Engineer: The target is a DUF4178 domain-containing protein from Ruegeria, possibly a single domain of it, and the binder is a 93-residue minibinder.

Target: MHDAPMLFGIGDYVELGSKTIQIVGHARFSYGRGFWDEFCGLSTTSETIWISVDEGDVILQTPVTGPAQPKFRPPFKPGETLEFDGTTYTVTEVEQAECVALRGQFDEELHVGETYDFVNASADGYALLSGEFWGKEAAWYTGRWHDPFGVQVVRPT

Starting binder: MKKKVIEVEVDPKVDDLSLKKIANQLLQEIFSLDDILNAPKSEKGEADQISVIVKKPGGSPIYTIFQAPEGKFYTKEQVEKIKKIAKEFIKNQ

Co-folded model of the target and the binder:
């Protein structure tokens, strides 16, 4: 499962959305219907950018930080609306995930076997709001779906 | 799950950008070693996951994680080699 063919991996540079992203870490997660991959990337200014790959869909996500973070917490239901930063998102997916494989570099501590609840909500313009929950903790991300044919992989010379 | 954590600490004056660069250079140093990455793993051993944590006082750590294949473990010798490389690398920064 972890060794399935990938669009890119650790050591590659990915050109996407006018960004050049060095892939430094790879985490695979399991949920009820399958698996998806999360790649930890570094921008040219060494800022963390997460790239999610789920059934060929490519999502570029960044953490929401500071006091502006969404305050919503489980439980969620599909079809529920979430208002954040002037955008209304509709919940599309509510699942539990388990980290099943890890390799490379991360700016947070991850563990194989760790589970968390998550919610995905979408809005017009390919916009995504994602929440992840464990215990009393929450992490929120905003992101955007990208055309997988627009992903360019560049190996350094 | 047998986890081994190796912590190394940089000078507190290292800024966050430099910390990420140092951790990435250490990752590349370890990945270049055939006897760490390509060496046989055993069905018994010291760890099935090794975390190398690069940190500074008051800063957010950077984690480098090596996971053995399902049912396999890194040996004590492999763990000690990674530990030695990490400590020598950071000492020379």
């Amino acid at each position: 499962m972890h060794d399935a063919p990938m669009l890119f991996g650790i050591g590659d540079y990915v050109e996407l959305g006018s960004k050049t992203i060095q892939i430094v870490g790879h985490a695979r997660f399991s949920y009820g219907r399958g698996f998806w991959d999360e790649f930890c990337g570094l921008s040219t200014t060494s800022e963390t950018i997460w790239i999610s790959v789920d059934e060929g869909d490519v999502i570029l996500q960044t953490p929401v930080t500071g006091p502006a973070q969404p305050k919503f917490r489980p439980p969620f239901k599909p079809g529920e609306t979430l208002e954040f930063d002037g955008t209304t998102y509709t919940v599309t997916e509510v699942e539990q995930a388990e980290c099943v494989a890890l390799r490379g570099q991360f700016d947070e501590e991850l563990h194989v076997g760790e589970t968390y609840d998550f919610v995905n909500a979408s809005a017009d313009g390919y916009a995504l709001l994602s929440g992840e929950f464990w215990g009393k903790e929450a992490a929120w991300y905003t992101g955007r779906w990208h055309d997988p044919f627009g992903v360019q992989v560049v190996r350094p010379t | 799950m047998k986890k081994k954590v190796i912590e190394v600490e940089v000078d507190p004056k290292v800024d966050d950008l430099s910390l990420k660069k140092i951790a990435n250079q250490l990752l590349q140093e370890i990945f270049s070693l055939d006897d760490i990455l390509n060496a046989p793993k055993s069905e018994k051993g010291e760890a099935d996951q090794i975390s190398v944590i690069v940190k500074k006082p008051g800063g957010s750590p950077i984690y480098t994680i090596f996971q053995a294949p399902e049912g396999k473990f890194y040996t004590k010798e492999q763990v000690e080699k990674i530990k030695k490389i990490a400590k020598e690398f950071i000492k020379n920064q």

What is the site like?

Analyst: It centers on target residues Leu102 to Val112, running from a strand into a loop that includes the acidic Asp107, Glu108 and Glu109. The binder's third strand pairs with this backbone, while its first helix reaches target Ile10, Ser46 and Arg103. All structures and binding outcomes here are computed predictions, not measurements.

Engineer: Should I prioritize L17T with Q67V?

Analyst: Yes, predicted binding rises, and this mutant becomes the template. In the third strand, Val67 trades glutamine's hydrogen bond to the target's Leu102 backbone for nonpolar contact with Leu102 and Val112. Binder position 17 only grazes the target either way. Binder Lys3, Asn24 and Leu27 also gain contacts, though neither substitution can take sole credit.

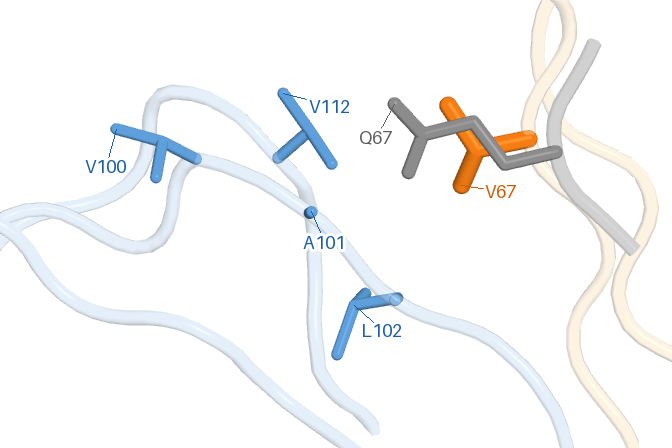
Q67V beside target Leu102 and Val112, with the old side chain gray, the new one orange and target residues blue. Here and below, any dashes link polar atoms that lie close in one sampled model; the text goes by what most predictions agree on, which may be fewer bonds.

Engineer: Does A23E with L27K cost us any binding?

Analyst: Yes, the predicted loss is large. In the template's first helix, Ala23 skims target Gln105 and Leu27 rests on target Gly104. The mutant has no reliable pose, so I can only infer that long, charged side chains fit poorly here.

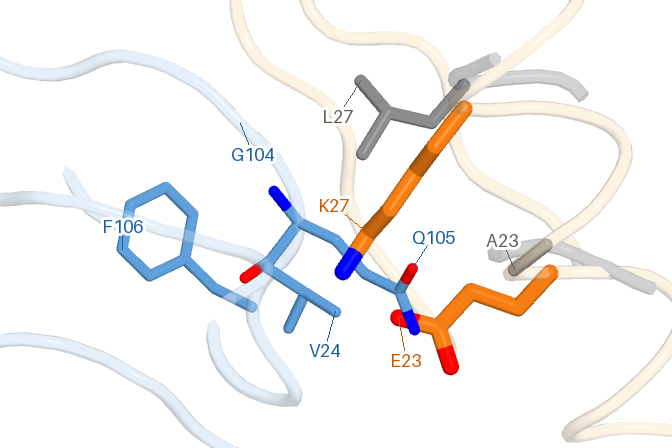
A23E and L27K laid onto the template's pose, near target Gly104 and Gln105.

Engineer: Is K3I with L27V likely to be harmful?

Analyst: Yes, it is predicted to weaken binding. In the first strand, Ile3 still touches target His111 but cannot make lysine's hydrogen bond. Val27 meets target Gly104 and now Gln105, while binder Ile62 loses target Asp107. Either substitution could be responsible.

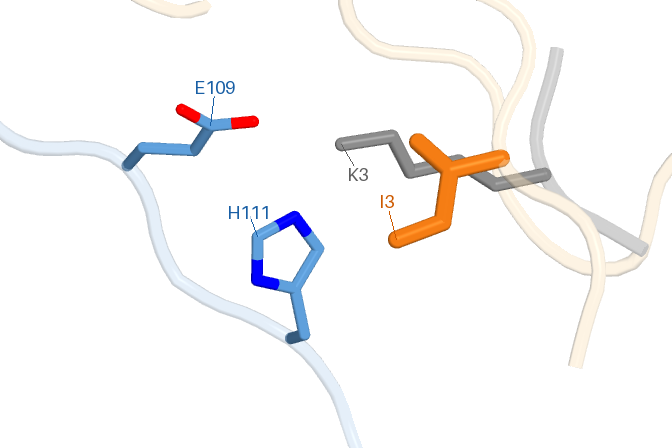
K3I near target Glu109 and His111.

Engineer: Should I expect A23Y with P61A to boost binding?

Analyst: No, expect a steep decline. The template's Ala23 and loop residue Pro61 only brush target Gln105 and Asp107, respectively. The mutant cannot be placed with confidence; tyrosine may crowd the interface, or losing proline may loosen the loop.

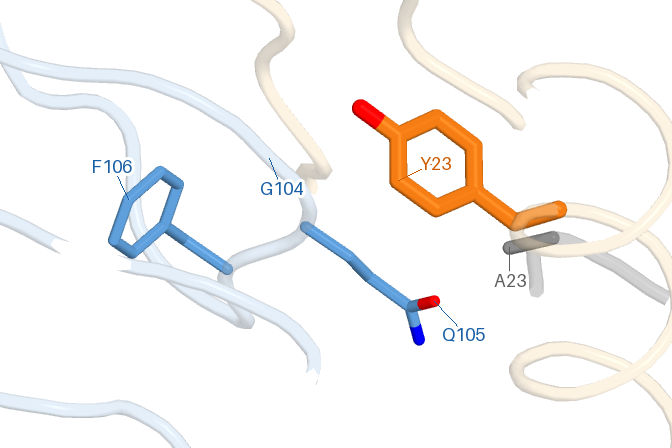
A23Y overlaid on the template's pose, near target Gly104, Gln105 and Phe106.

Engineer: Does T64L give stronger binding than the template?

Analyst: Yes, much stronger in the prediction, and it is carried forward. In the third strand, Thr64 hardly reaches target Gly104 and Gln105, whereas Leu64 lies against Gln105. The longer nonpolar side chain probably fills space there, outweighing a lost hydrogen bond from binder Gln49 to the target's Leu110 backbone.

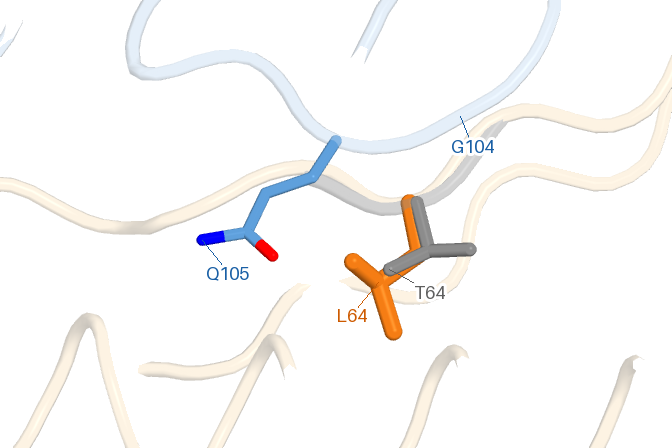
T64L beside target Gly104 and Gln105.

Engineer: Should Q49I with I62Y be a priority to make?

Analyst: No, predicted binding falls sharply. The template's Gln49, in the second strand, skirts target Leu110 to Val112, and its Ile62 contacts target Gln105 and Asp107. An aromatic ring may be too bulky at 62, but without a dependable pose the cause stays open.

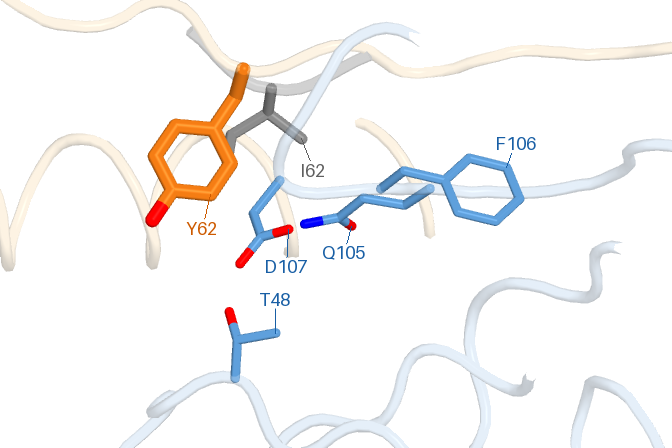
I62Y near target Gln105 and Asp107.

Engineer: Does K3N cost us anything?

Analyst: No, predicted binding holds, and the template stays as it is. Like lysine, Asn3 touches and hydrogen-bonds to target His111, so a shorter polar residue seems sufficient. Binder Gln49 also regains its bond to target Leu110.

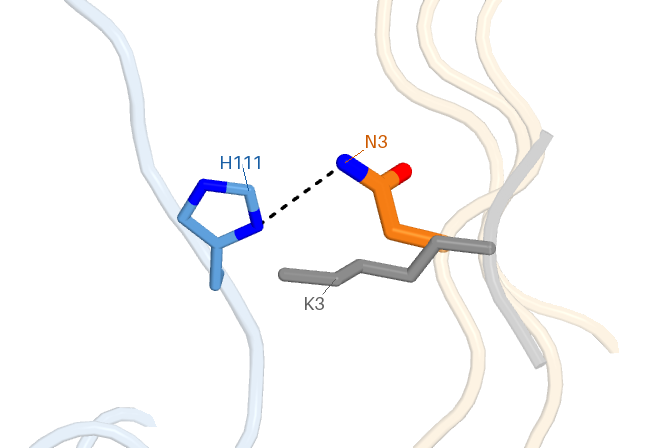
K3N beside target His111.

Engineer: Is K20R with Y63L likely to hurt?

Analyst: Yes, severe harm is predicted. In the template's first helix, Lys20 hydrogen-bonds to target Ser46, Thr48 and Gln105. Binder Tyr63 pairs backbones with target Phe106 and lies along the acidic stretch. No trustworthy pose emerges; arginine may not fit lysine's bonding geometry, or leucine may cover too little of the loop.

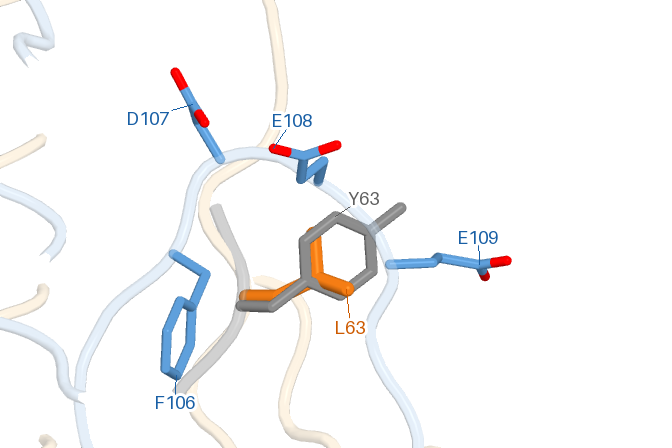
Y63L beside target Phe106 through Glu109.

Engineer: Should I expect a boost from A47Y with L64T?

Analyst: No, expect a large drop. Binder loop position 47 makes no lasting contact either way. Thr64 gives up the packing on target Gln105, although binder Gln49 recovers its bond to target Leu110. This reverses T64L, making position 64 the likelier cause.

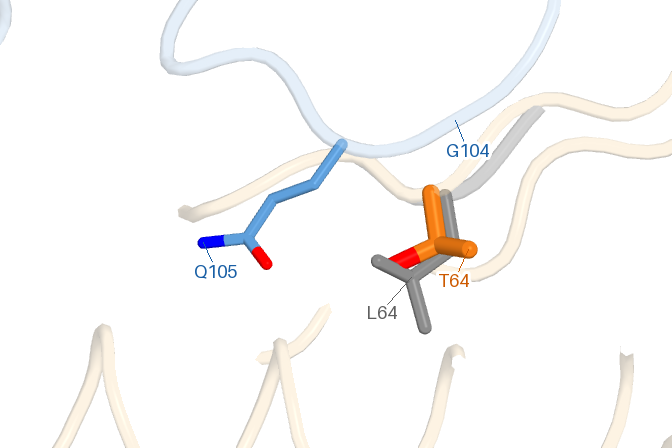
L64T beside target Gly104 and Gln105.

Engineer: Does I62V with I65V strengthen binding?

Analyst: No, predicted binding roughly matches the template, which keeps its isoleucines. Val62 loses target Asp107, Val65 loses target Leu110, and binder Val67 slips off target Leu102. Val65 retains contact with target Leu102 and Phe106 and its backbone pairing with Gly104, which may be enough.

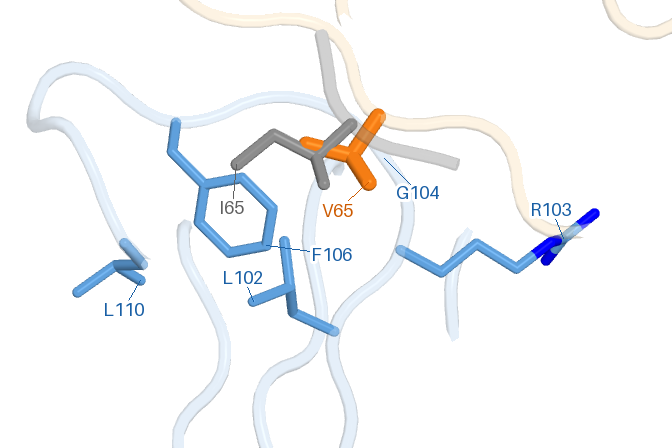
I65V among target Leu102, Gly104, Phe106 and Leu110.

Engineer: Should I prioritize Q49F?

Analyst: There is no particular reason to; predicted binding is about unchanged, so Gln49 stays. Phe49 settles on target Leu102 and Val112, where glutamine made little contact, and binder Lys20 gains a salt bridge to target Asp107. These contacts don't explain the flat result.

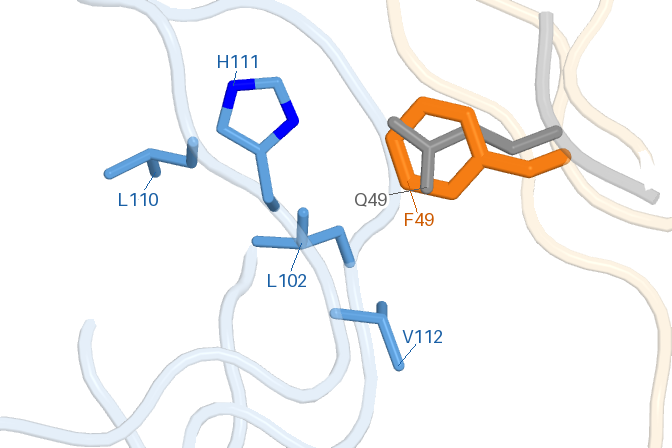
Q49F near target Leu102 and Val112.

Engineer: Is there a cost to Q49N with P61H?

Analyst: No, modelled binding holds, though neither is adopted. The shorter Asn49 loses glutamine's marginal contact, and His61 grazes target Asp107 as proline does. Both positions seem peripheral in this template.

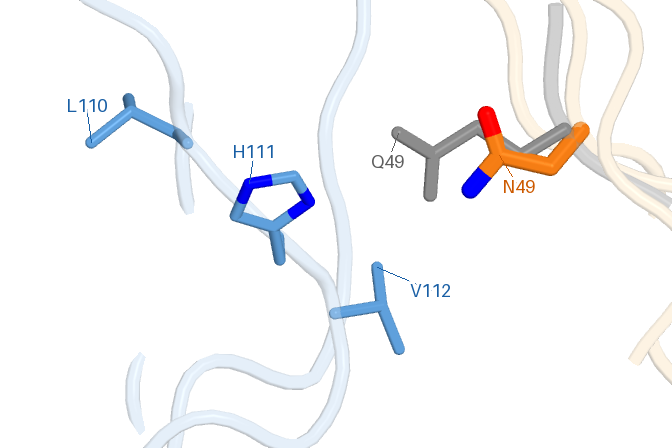
Q49N near target Leu110, His111 and Val112.

Engineer: Is M1G with K3N likely to be harmful?

Analyst: No, it is predicted to help, and this mutant becomes the template. At the binder's tip, Gly1 gives up methionine's contact with target Val112, and Asn3 touches target His111 without a hydrogen bond. Binder Gln49 now bonds to the backbones of target Leu110 and Val112. Since K3N alone is neutral, removing methionine may be what helps, perhaps by making room for Gln49.

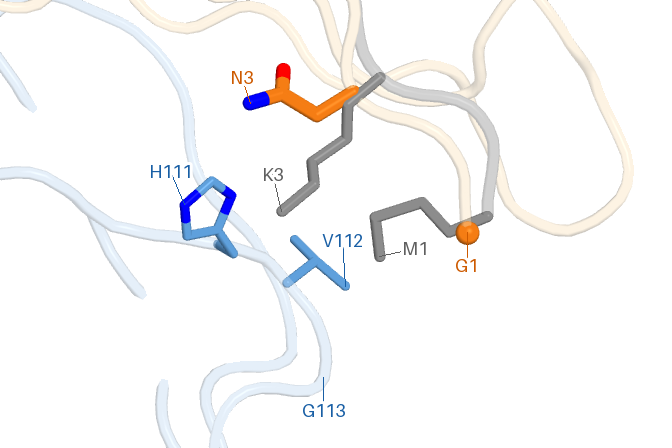
M1G and K3N near target His111 and Val112.

Engineer: Should I expect K20D with L37K to boost binding?

Analyst: No, expect a decline. Asp20 still touches target Leu42 and Ser46 but loses lysine's hydrogen bonds to Thr48 and the Ser46 backbone, plausibly because its short carboxylate cannot donate them. In the second helix, Lys37 loses leucine's faint contact with target Arg103 and brings a like charge, which may also contribute.

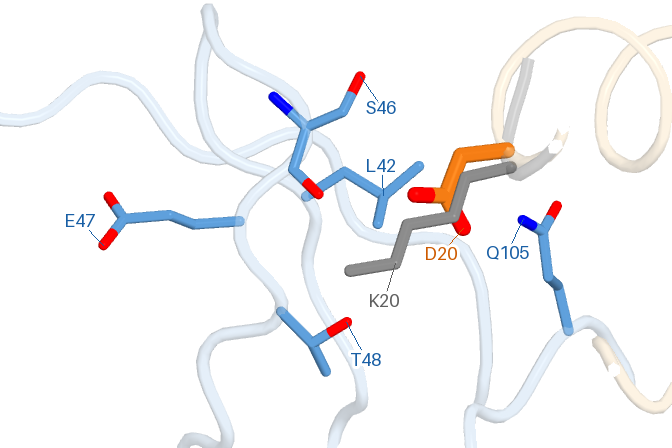
K20D near target Leu42, Ser46, Thr48 and Gln105.

Engineer: Does L27R with I65V bind more strongly than the template?

Analyst: No, predicted binding weakens greatly. The template's Leu27 sits on target Gly104, and its Ile65 on target Leu102, Phe106 and Leu110; the mutant has no convincing pose. Valine at 65 is tolerated alongside I62V, so I suspect the long, charged arginine.

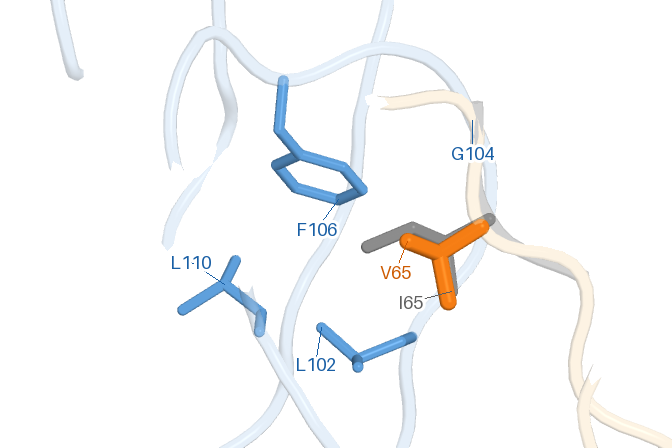
I65V superimposed on the template's pose, near target Leu102, Phe106 and Leu110.

Engineer: Should I prioritize Y63A with L64S?

Analyst: No, predicted binding falls. Ala63 keeps the backbone bond to target Phe106 but no longer covers the acidic stretch, and Ser64 scarcely reaches target Gln105. Binder Lys20 and Gln49 lose hydrogen bonds too. New contacts from binder Asn3, Lys21 and Leu27 apparently cannot compensate.

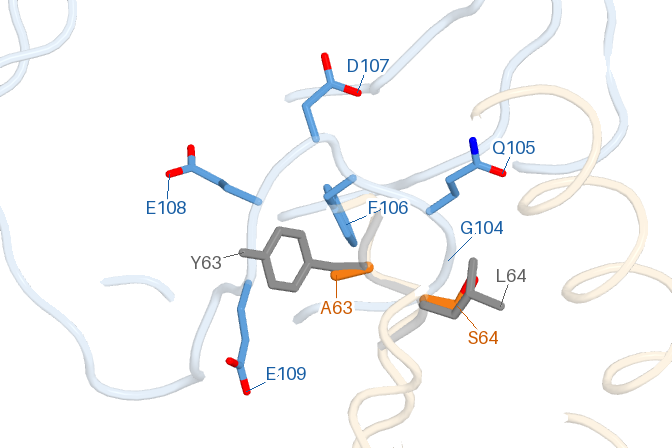
Y63A and L64S along target Gly104 through Glu109.

Engineer: Which design ranks best overall?

Analyst: The one carrying M1G, K3N, L17T, T64L and Q67V. Its predicted binding is far better than the starting binder's, with a confidently modelled interface.

Final binder: GKNKVIEVEVDPKVDDTSLKKIANQLLQEIFSLDDILNAPKSEKGEADQISVIVKKPGGSPIYLIFVAPEGKFYTKEQVEKIKKIAKEFIKNQ

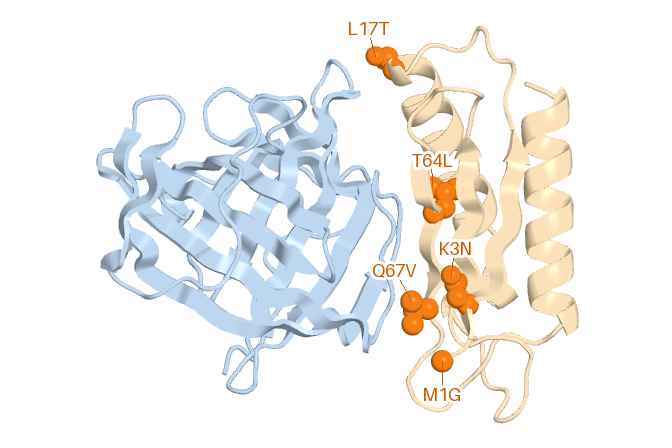
The final complex, with the target pale blue, the binder pale orange and side chains that differ from the start as orange spheres.

Engineer: What does this target want from a binder?

Analyst: The predictions favor a strand that pairs with the backbone of target Gly104 and Phe106 and covers the surroundings with mostly nonpolar side chains. On the binder, that means isoleucine or valine at 62 and 65, tyrosine at 63, valine at 67 and, most clearly, leucine at 64 against target Gln105.

In the binder's first helix, they favor lysine at 20 for hydrogen bonding, a small residue at 23 and leucine at 27, although that evidence comes from paired substitutions. Binder Asn24 and Phe31 also make contacts but are never varied. Near target His111 and Val112, the favored combination is binder Gly1, Asn3 and Gln49.

They disfavor charge at binder position 27, bulk or charge at 23 and smaller side chains at 63 and 64, and they suggest caution about replacing Lys20 or putting an aromatic ring at 62.